# Side-chain swaps in a minibinder for a bacterial oxidase-domain protein

The starting design is a 77-residue minibinder that lays four strands against a largely β-strand surface of its target, a bacterial pyridoxamine 5'-phosphate oxidase N-terminal domain-containing protein. All structures and effects on binding described here come from computation, not measurement.

Target sequence: MNRTLDEIKAAVWAHFRPGQCVYLATAEGEQPRVRPITLLNLEEKFWIATSPRSAKARQILRNPSVEFCYPLTETCGNGYIRVSGIATITRDADVIERIGNQIPFLNEHWEGTQDPNFCLIRITRVEIEYLEPGVMLPHTFIV

Starting binder: GEKRLVAIRILRARFDPERGQWYPRVLLQFRFRDENGEEKALVKVWRVYLDPETGESEAVLVSSNVYDPDYKYRRRA

In silico complex, binder last:
């Protein structure tokens, strides 16, 4: 069965609604740093909610190139979704309010979108590599 | 010259039997100008170990190579 590019993209986006634990790689100087984070799919865009004082936020400010990986495990085999892009701290107050109020767990960690400890990161210029479990070759596309 | 990070790639994880843990390899690609003023790409590949107790990662360098600036890392088929 041949799937269209649009069907493949929709399958990828569905893995992150509204969010998913993934492994995020950033750079510190010339070496990588990796940690788990919650990757959010809101308005069909990738976001991260974190603290502005976190190491990842500081690393992104110095070197905005990032990649995250969501491993896929099924009985038919292993796959993955790998997403590379550019991470930017969101500064537009209207965007922070609109997107922040869509975060299901916002009030578990922050006192609303205006909490000074709430840092919203947007990932843009996204290139996706999707290897379906049980498939030999990945799909690669730009969003 | 100064190096500008242009790409990060997370590669397939491997098992390290001596440490008893899985580790991904992570590729970093930089652009810079060499001593002749020519644009070049620097590609470093690292093993990355996560410490579950501290939440920190340890990176061990695997390779460091210089290529022409149009170099593109090819993911495995």
């Amino acid at each position: 069965m041949n799937r269209t590019l649009d069907e493949i993209k929709a399958a990828v986006w569905a893995h992150f609604r509204p969010g998913q634990c993934v492994y995020l790689a950033t750079a510190e100087g010339e070496q990588p740093r990796v940690r788990p984070i919650t990757l959010l799919n809101l308005e069909e865009k990738f976001w991260i909610a974190t603290s502005p004082r976190s190491a990842k936020a500081r690393q992104i400010l110095r070197n905005p190139s990032v990649e995250f990986c969501y491993p896929l495990t099924e009985t038919c085999g292993n796959g993955y979704i790998r997403v590379s892009g550019i991470a930017t701290i969101t500064r537009d107050a209207d965007v922070i309010e609109r997107i922040g109020n869509q975060i299901p767990f916002l009030n578990e960690h922050w006192e609303g979108t205006q909490d000074p400890n709430f840092c919203l990161i947007r990932i843009t210029r996204v290139e996706i590599e999707y290897l379906e479990p049980g498939v030999m070759l990945p799909h690669t596309f730009i969003v | 010259g100064e190096k500008r990070l242009v790409a990060i790639r997370i590669l397939r994880a491997r098992f390290d039997p001596e440490r008893g843990q899985w580790y991904p390899r992570v590729l970093l690609q930089f652009r810079f100008r060499d001593e002749n003023g020519e644009e070049k790409a620097l590609v470093k590949v690292w093993r990355v170990y996560l410490d579950p107790e501290t939440g920190e990662s340890e990176a061990v360098l695997v390779s460091s190579n210089v290529y022409d600036p149009d170099y593109k890392y090819r993911r495995r088929a």

On the binder's first strand, Ile8 and Ile10 lie across the target's Ala25 and its Ser65–Cys69 stretch, while Arg9 pairs with target Glu67 and Glu127. The other strands cover target Glu30 through Val34. Each candidate is compared with the parent, the best design up to that point.

## Leucine 5 to phenylalanine, leucine 50 to methionine

Binder Leu5 rests against target Asn63 and Ser65, and Leu50 against Tyr23 and Val34. If the binder takes on phenylalanine and methionine here, its engagement with the target will likely be enhanced.

Both keep the old contacts, with Phe5 also reaching target Ala27 and Met50 reaching Arg35. Wider coverage plausibly outweighs the hydrogen bonds lost at binder Trp46 and Ser57, though neither swap can be credited alone. This candidate becomes the parent.

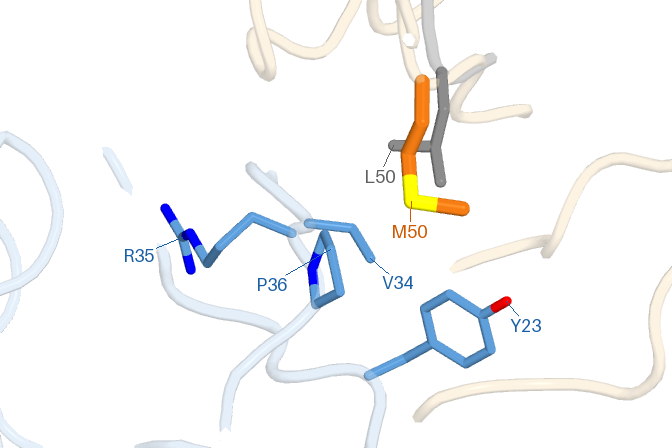
Leucine 50 to methionine near target Tyr23, Val34 and Arg35, with the old side chain gray, the new one orange and target residues blue. Only one of the repeated predictions is pictured each time, with dashes for its possible hydrogen bonds; the text follows the consensus of the predictions, so the two can differ.

## Tryptophan 46 to tyrosine, arginine 76 to serine

Binder Trp46 lies against target Gln31 and Pro32, while Arg76 has no lasting contact. With tyrosine and serine in their places, the binder is predicted to bind about as well as before.

Tyr46 keeps both contacts and hydrogen-bonds to the target's Glu30 backbone, and Ser76 only grazes Tyr80 and Arg82. A smaller aromatic ring seems adequate over the proline. The parent stays.

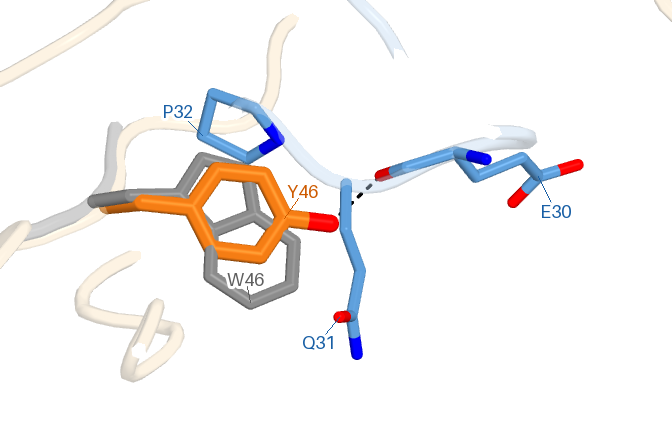
Tryptophan 46 to tyrosine beside target Glu30, Gln31 and Pro32.

## Lysine 3 to asparagine

Binder Lys3, in a loop, leans on target Glu30 and forms a salt bridge with it. When it becomes asparagine, the modelled grip is kept as it was.

Asn3 stays against Glu30 and hydrogen-bonds to it, which suggests that the charge is dispensable. The swap is not kept.

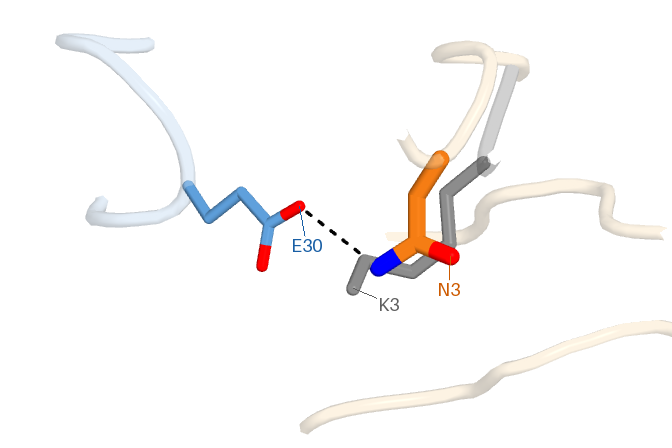
Lysine 3 to asparagine next to target Glu30.

## Lysine 3 to isoleucine, arginine 75 to asparagine

Both old binder residues form salt bridges in the parent, Lys3 with target Glu30 and Arg75 with Glu129. The predicted grip of the isoleucine and asparagine variant loosens.

Ile3 and Asn75 only brush the target. Binder Arg9 picks up Glu129 but comes close to the like-charged target Arg82. Since position 3 has already tolerated losing its charge, position 75 is the likelier cause, though the pairing leaves that open.

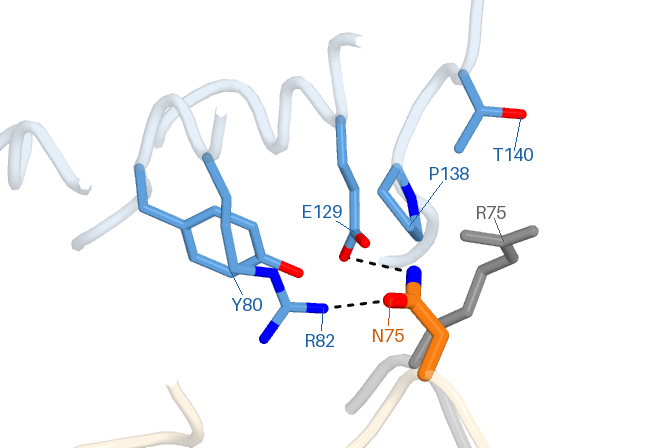
Arginine 75 to asparagine near target Tyr80, Arg82 and Glu129.

## Glycine 55 to isoleucine

Binder Gly55, on the fourth strand, makes only glancing contact with target Arg35. If it becomes isoleucine, engagement will likely be preserved.

Ile55 finds no stable partner, so the added bulk apparently has nothing to bury. Binder Ser57 regains a backbone hydrogen bond to target Arg33 without evident benefit, and the parent stays.

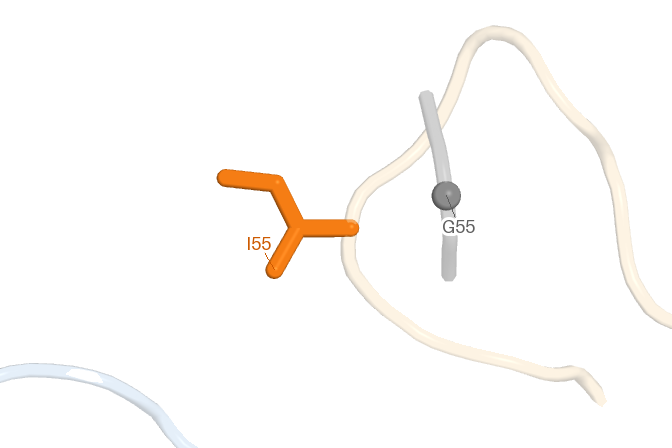
Glycine 55 to isoleucine, with no target residue close enough to draw.

## Arginine 75 to lysine

Binder Arg75 pairs with target Glu129. As for lysine in its place, the binder ends up with about the same predicted affinity.

Lys75 holds no persistent contact, so that particular salt bridge looks unnecessary. A positive charge near the target's acidic residues may be enough. The parent keeps arginine.

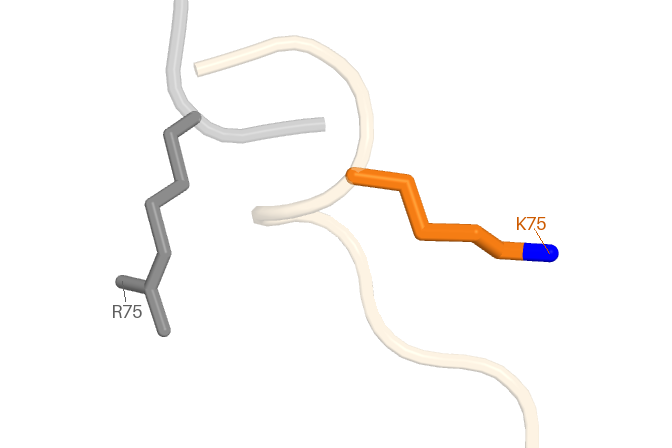
Arginine 75 to lysine, with the old binder laid onto the new pose and no target residue near enough to draw.

## Lysine 3 to tyrosine

Tyrosine replaces the binder lysine that bridges to target Glu30. The computed grip is thereby left as it was.

Tyr3 lies against Glu30 without an ion pair. As with asparagine, a neutral residue seems to serve, perhaps because binder Lys44 also offers a charge nearby. The parent is unchanged.

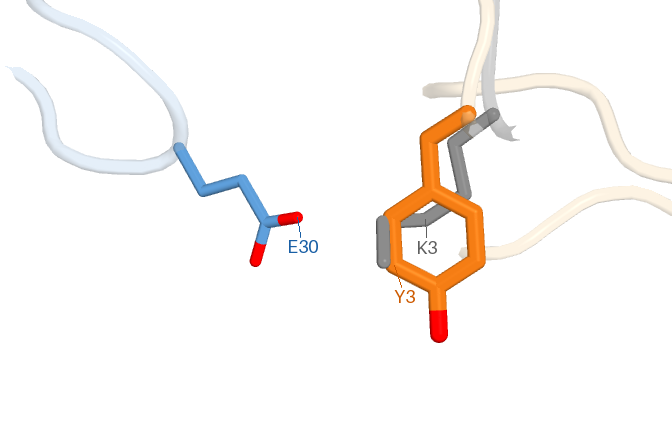
Lysine 3 to tyrosine beside target Glu30.

## Valine 26 to alanine

Binder Val26, on the second strand, sits against target Pro32. The grip of the alanine variant is predicted to loosen.

Ala26 still touches Pro32, so the list of partners does not explain the loss. The missing methyl groups may leave a gap around the proline or make the strand less stable.

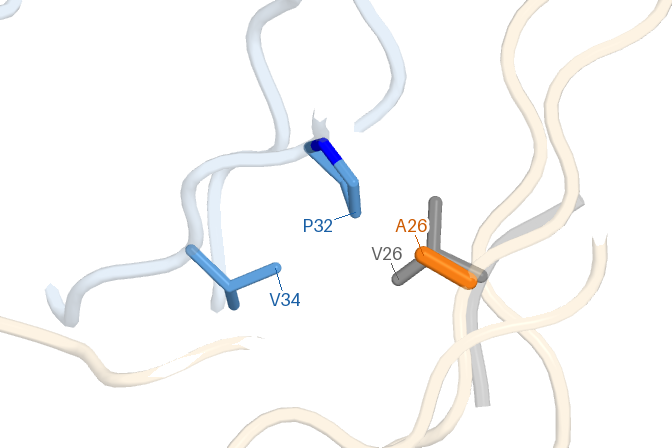
Valine 26 to alanine near target Pro32 and Val34.

## Lysine 3 to glutamine, tryptophan 46 to methionine

Binder Lys3 pairs with target Glu30, and Trp46 covers Gln31 and Pro32. If the binder takes on glutamine and methionine, its engagement will likely be severely impaired.

Gln3 hardly reaches Glu30, Met46 keeps only Pro32, and binder Leu28 also loses Gln31. Given the tolerance at position 3 and the earlier result with Tyr46, losing the flat ring is the probable cause, although it is not tested alone.

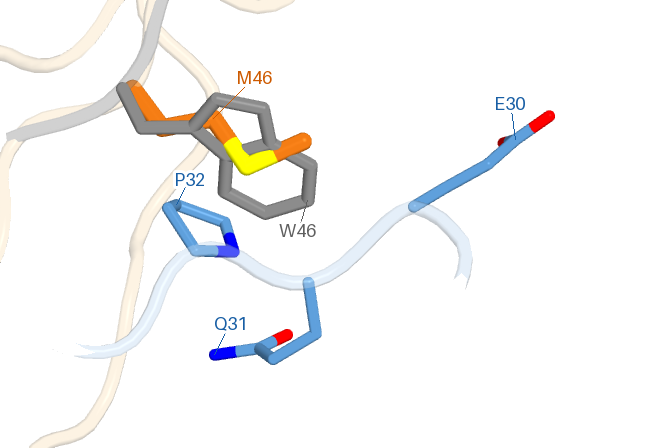
Tryptophan 46 to methionine beside target Glu30, Gln31 and Pro32.

## Tyrosine 73 to glutamate

Binder Tyr73 sits in a loop with no consistent target contact. With glutamate there, the binder is expected to bind about as well as before.

Glu73 finds no partner either, so the position probably lies outside the working interface. The swap is not carried forward.

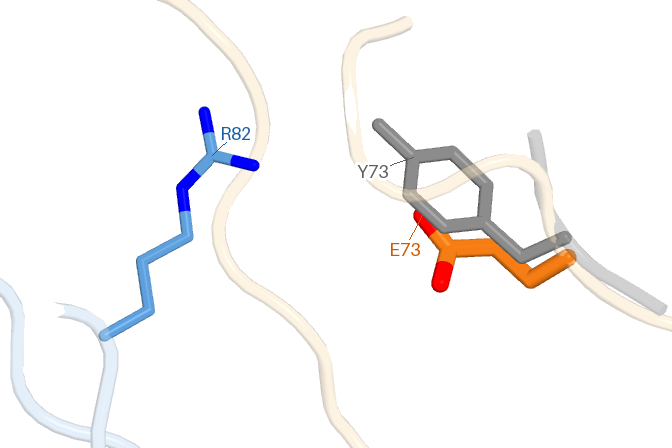
Tyrosine 73 to glutamate, drawn with target Arg82.

## Isoleucine 8 to serine

Binder Ile8 nestles against target Ala25, Thr26, Ser65 and Val66. When it becomes serine, the predicted grip is greatly loosened.

The candidate has no reliably modelled placement, so its contacts cannot be read. A small polar side chain presumably fails to fill the space over these target strands, removing a hydrophobic anchor.

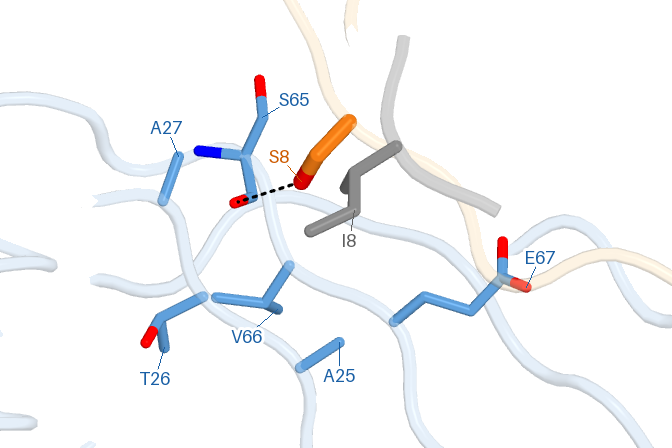
Isoleucine 8 to serine among target Ala25, Thr26, Ser65 and Val66.

## Arginine 12 to leucine, leucine 28 to glutamate

Binder Arg12 just skims target Arg82, while Leu28 rests on Glu30, Gln31 and Pro32. The modelled grip of the leucine and glutamate variant loosens sharply.

How this candidate would sit is uncertain. Glu28 would put a negative charge beside target Glu30 in place of nonpolar contact, a plausible cause, but Leu12 may contribute.

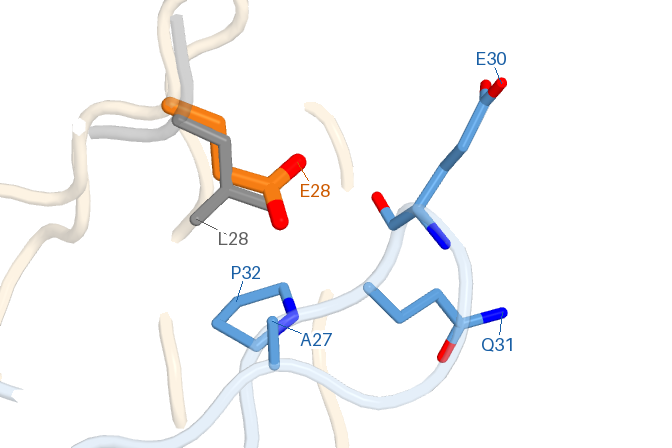
Leucine 28 to glutamate near target Glu30, Gln31 and Pro32, with the variant laid onto the parent's pose.

## Serine 57 to glutamate

Binder Ser57 hydrogen-bonds to the backbone of target Val34. If it becomes glutamate, engagement will likely be impaired.

Glu57 forms a salt bridge with target Arg33, but the serine's hydrogen bond is gone, and binder Val48 and Ala59 both lose Pro32. The ion pair apparently does not repay the lost close fit.

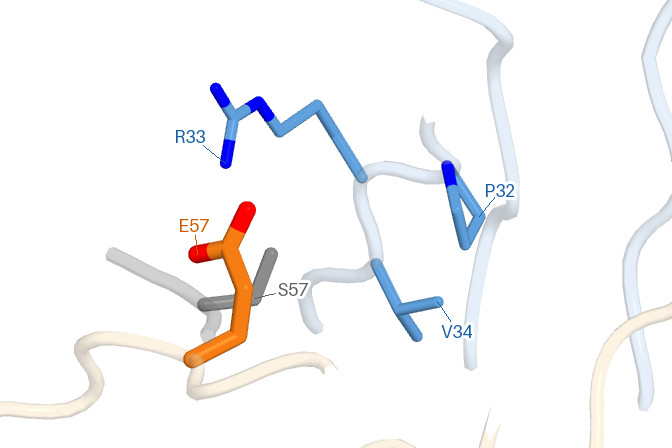
Serine 57 to glutamate near target Pro32, Arg33 and Val34.

## Serine 57 to tryptophan

Tryptophan replaces the same binder serine, whose partner is the target's Val34 backbone. The binder ends up with roughly unchanged predicted affinity.

Trp57 spreads over target Tyr23, Val34 and Arg35, while binder Met50 loses Tyr23 and Val34 and Val48 loses Pro32. Unlike glutamate, the ring seems to replace about as much nonpolar contact as it displaces. The parent keeps serine.

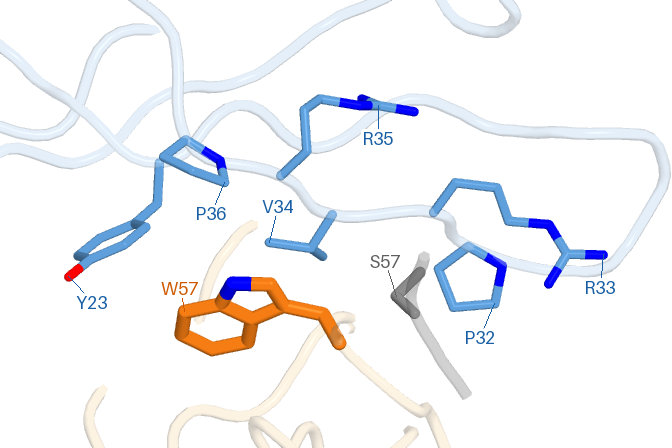
Serine 57 to tryptophan beside target Tyr23, Val34 and Arg35.

## Phenylalanine 5 to leucine, alanine 13 to proline

Binder Phe5 touches target Ala27, Asn63 and Ser65, while Ala13 has no regular partner. The binder is altered to carry leucine and proline, and its computed grip is thereby loosened.

Leu5 gives up Ala27, and Pro13 gains no contact. Proline also lacks the backbone NH used in strand pairing, so either swap could be responsible.

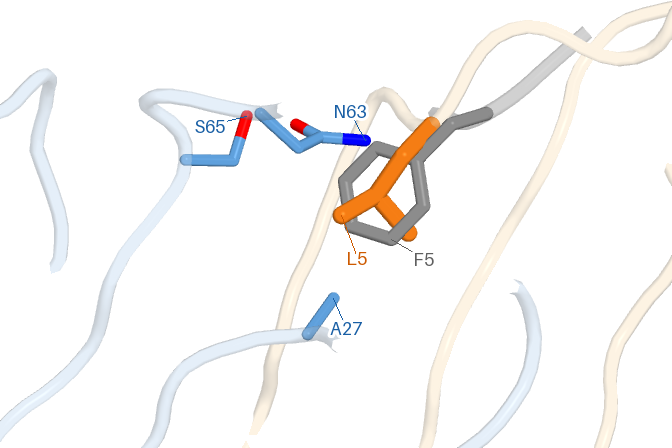
Phenylalanine 5 to leucine near target Ala27, Asn63 and Ser65.

## Arginine 9 to phenylalanine, methionine 50 to arginine

Binder Arg9 forms a salt bridge with target Glu67, and Met50 lies against Tyr23, Val34 and Arg35. The grip of the phenylalanine and arginine variant is predicted to loosen drastically.

No dependable bound arrangement emerges. Phe9 cannot pair with Glu67, and Arg50 would bring charge onto a nonpolar patch beside target Arg35. Both could hurt, and their effects cannot be separated.

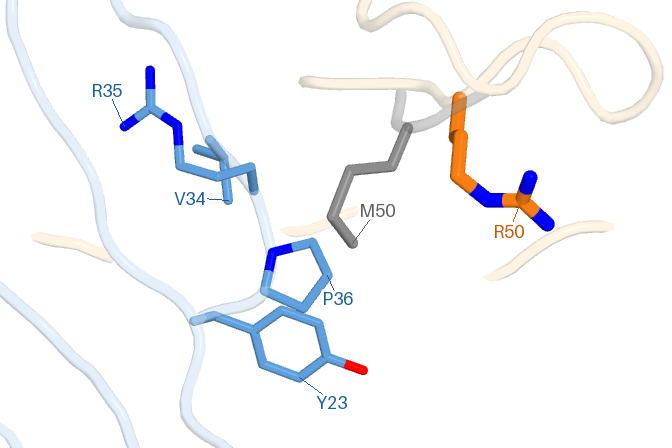
Methionine 50 to arginine near target Tyr23, Val34 and Arg35, with the variant laid onto the parent's pose.

## Arginine 75 to alanine

Binder Arg75 bridges to target Glu129. If the binder takes on alanine here, its engagement will likely be impaired.

Ala75 scarcely meets the target, and binder Arg9 again picks up Glu129 while approaching target Arg82, as it does with Asn75. Since lysine is tolerated without a salt bridge, a long, positive side chain seems to matter more than one exact pairing.

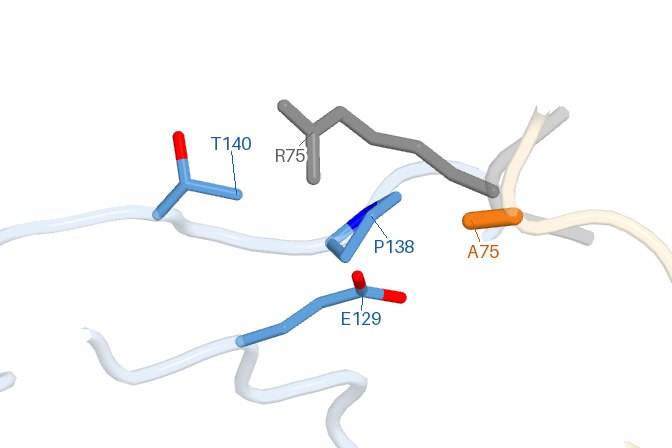
Arginine 75 to alanine near target Glu129, Pro138 and Thr140.

## Alanine 13 to isoleucine

Binder Ala13, on the first strand, makes no sustained contact with the target. As for isoleucine in its place, the binder is predicted to end up binding far better.

Ile13 reaches target Tyr23. Binder Leu11 gains a backbone hydrogen bond to target Arg82, Val48 meets Arg33, and Arg75 meets Tyr80. A branched, strand-favoring side chain probably both fills open space beside the tyrosine and steadies the first strand. This candidate becomes the parent.

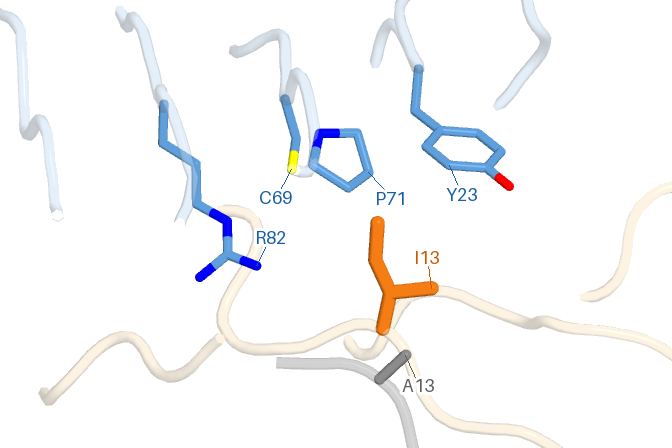
Alanine 13 to isoleucine near target Tyr23, Cys69, Pro71 and Arg82.

## Isoleucine 10 to leucine

Binder Ile10 sits against target Ala25, Glu67, Phe68 and Cys69, with a backbone hydrogen bond to Glu67. When it becomes leucine, the modelled grip is greatly loosened.

Leu10 gains Tyr23 and a backbone hydrogen bond to Arg82 but loses Phe68. Binder Leu11 gives up its own bond to Arg82, Phe5 loses target Ala27, and Ala77 loses Asn78. The two side chains are isomers, so the different branching probably shifts how the whole strand sits. The parent keeps isoleucine.

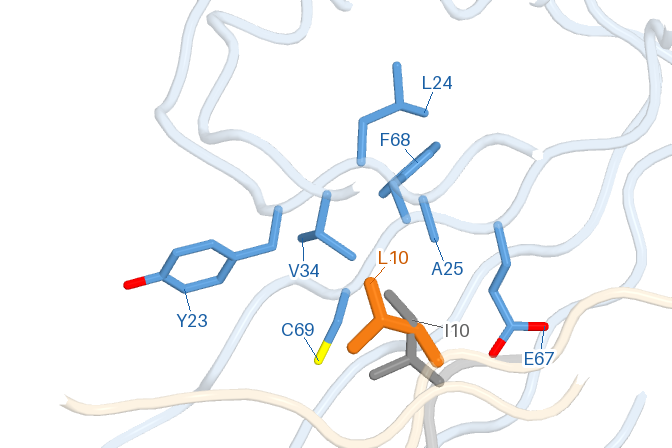
Isoleucine 10 to leucine among target Tyr23, Ala25, Glu67, Phe68 and Cys69.

## The resulting design and what the target wants

The best design carries leucine 5 to phenylalanine, alanine 13 to isoleucine and leucine 50 to methionine. It is predicted to bind far better than the start, with a confidently modelled interface.

Final binder: GEKRFVAIRILRIRFDPERGQWYPRVLLQFRFRDENGEEKALVKVWRVYMDPETGESEAVLVSSNVYDPDYKYRRRA

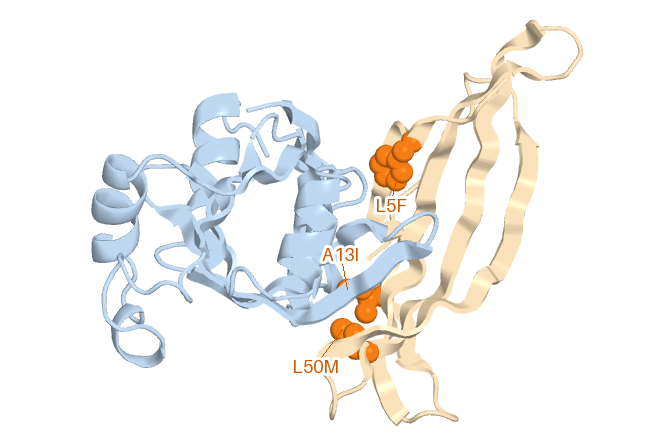
The final complex, with the target pale blue, the binder pale orange and side chains that differ from the start as orange spheres.

The predictions favor a first strand with isoleucine at binder positions 8, 10 and 13, covering target Tyr23, Ala25 and Ser65–Cys69 and making backbone hydrogen bonds to Glu67 and Arg82. Around target Pro32, they favor nonpolar cover from Val26, Leu28 and an aromatic residue at 46. Phe5 and Met50 help as a pair, and positive side chains suit position 75 and probably 9, facing target Glu129 and Glu67. The evidence for 9, 28 and 46 comes only from paired swaps.

Binder positions 3, 55 and 73 tolerate the single swaps tried, without gain. The predictions argue against shrinking Ile8 or Val26, changing the branching of Ile10, or removing the charge at 75. They also disfavor charged residues where the binder fits closely against target Glu30 through Arg35, even when a new salt bridge forms.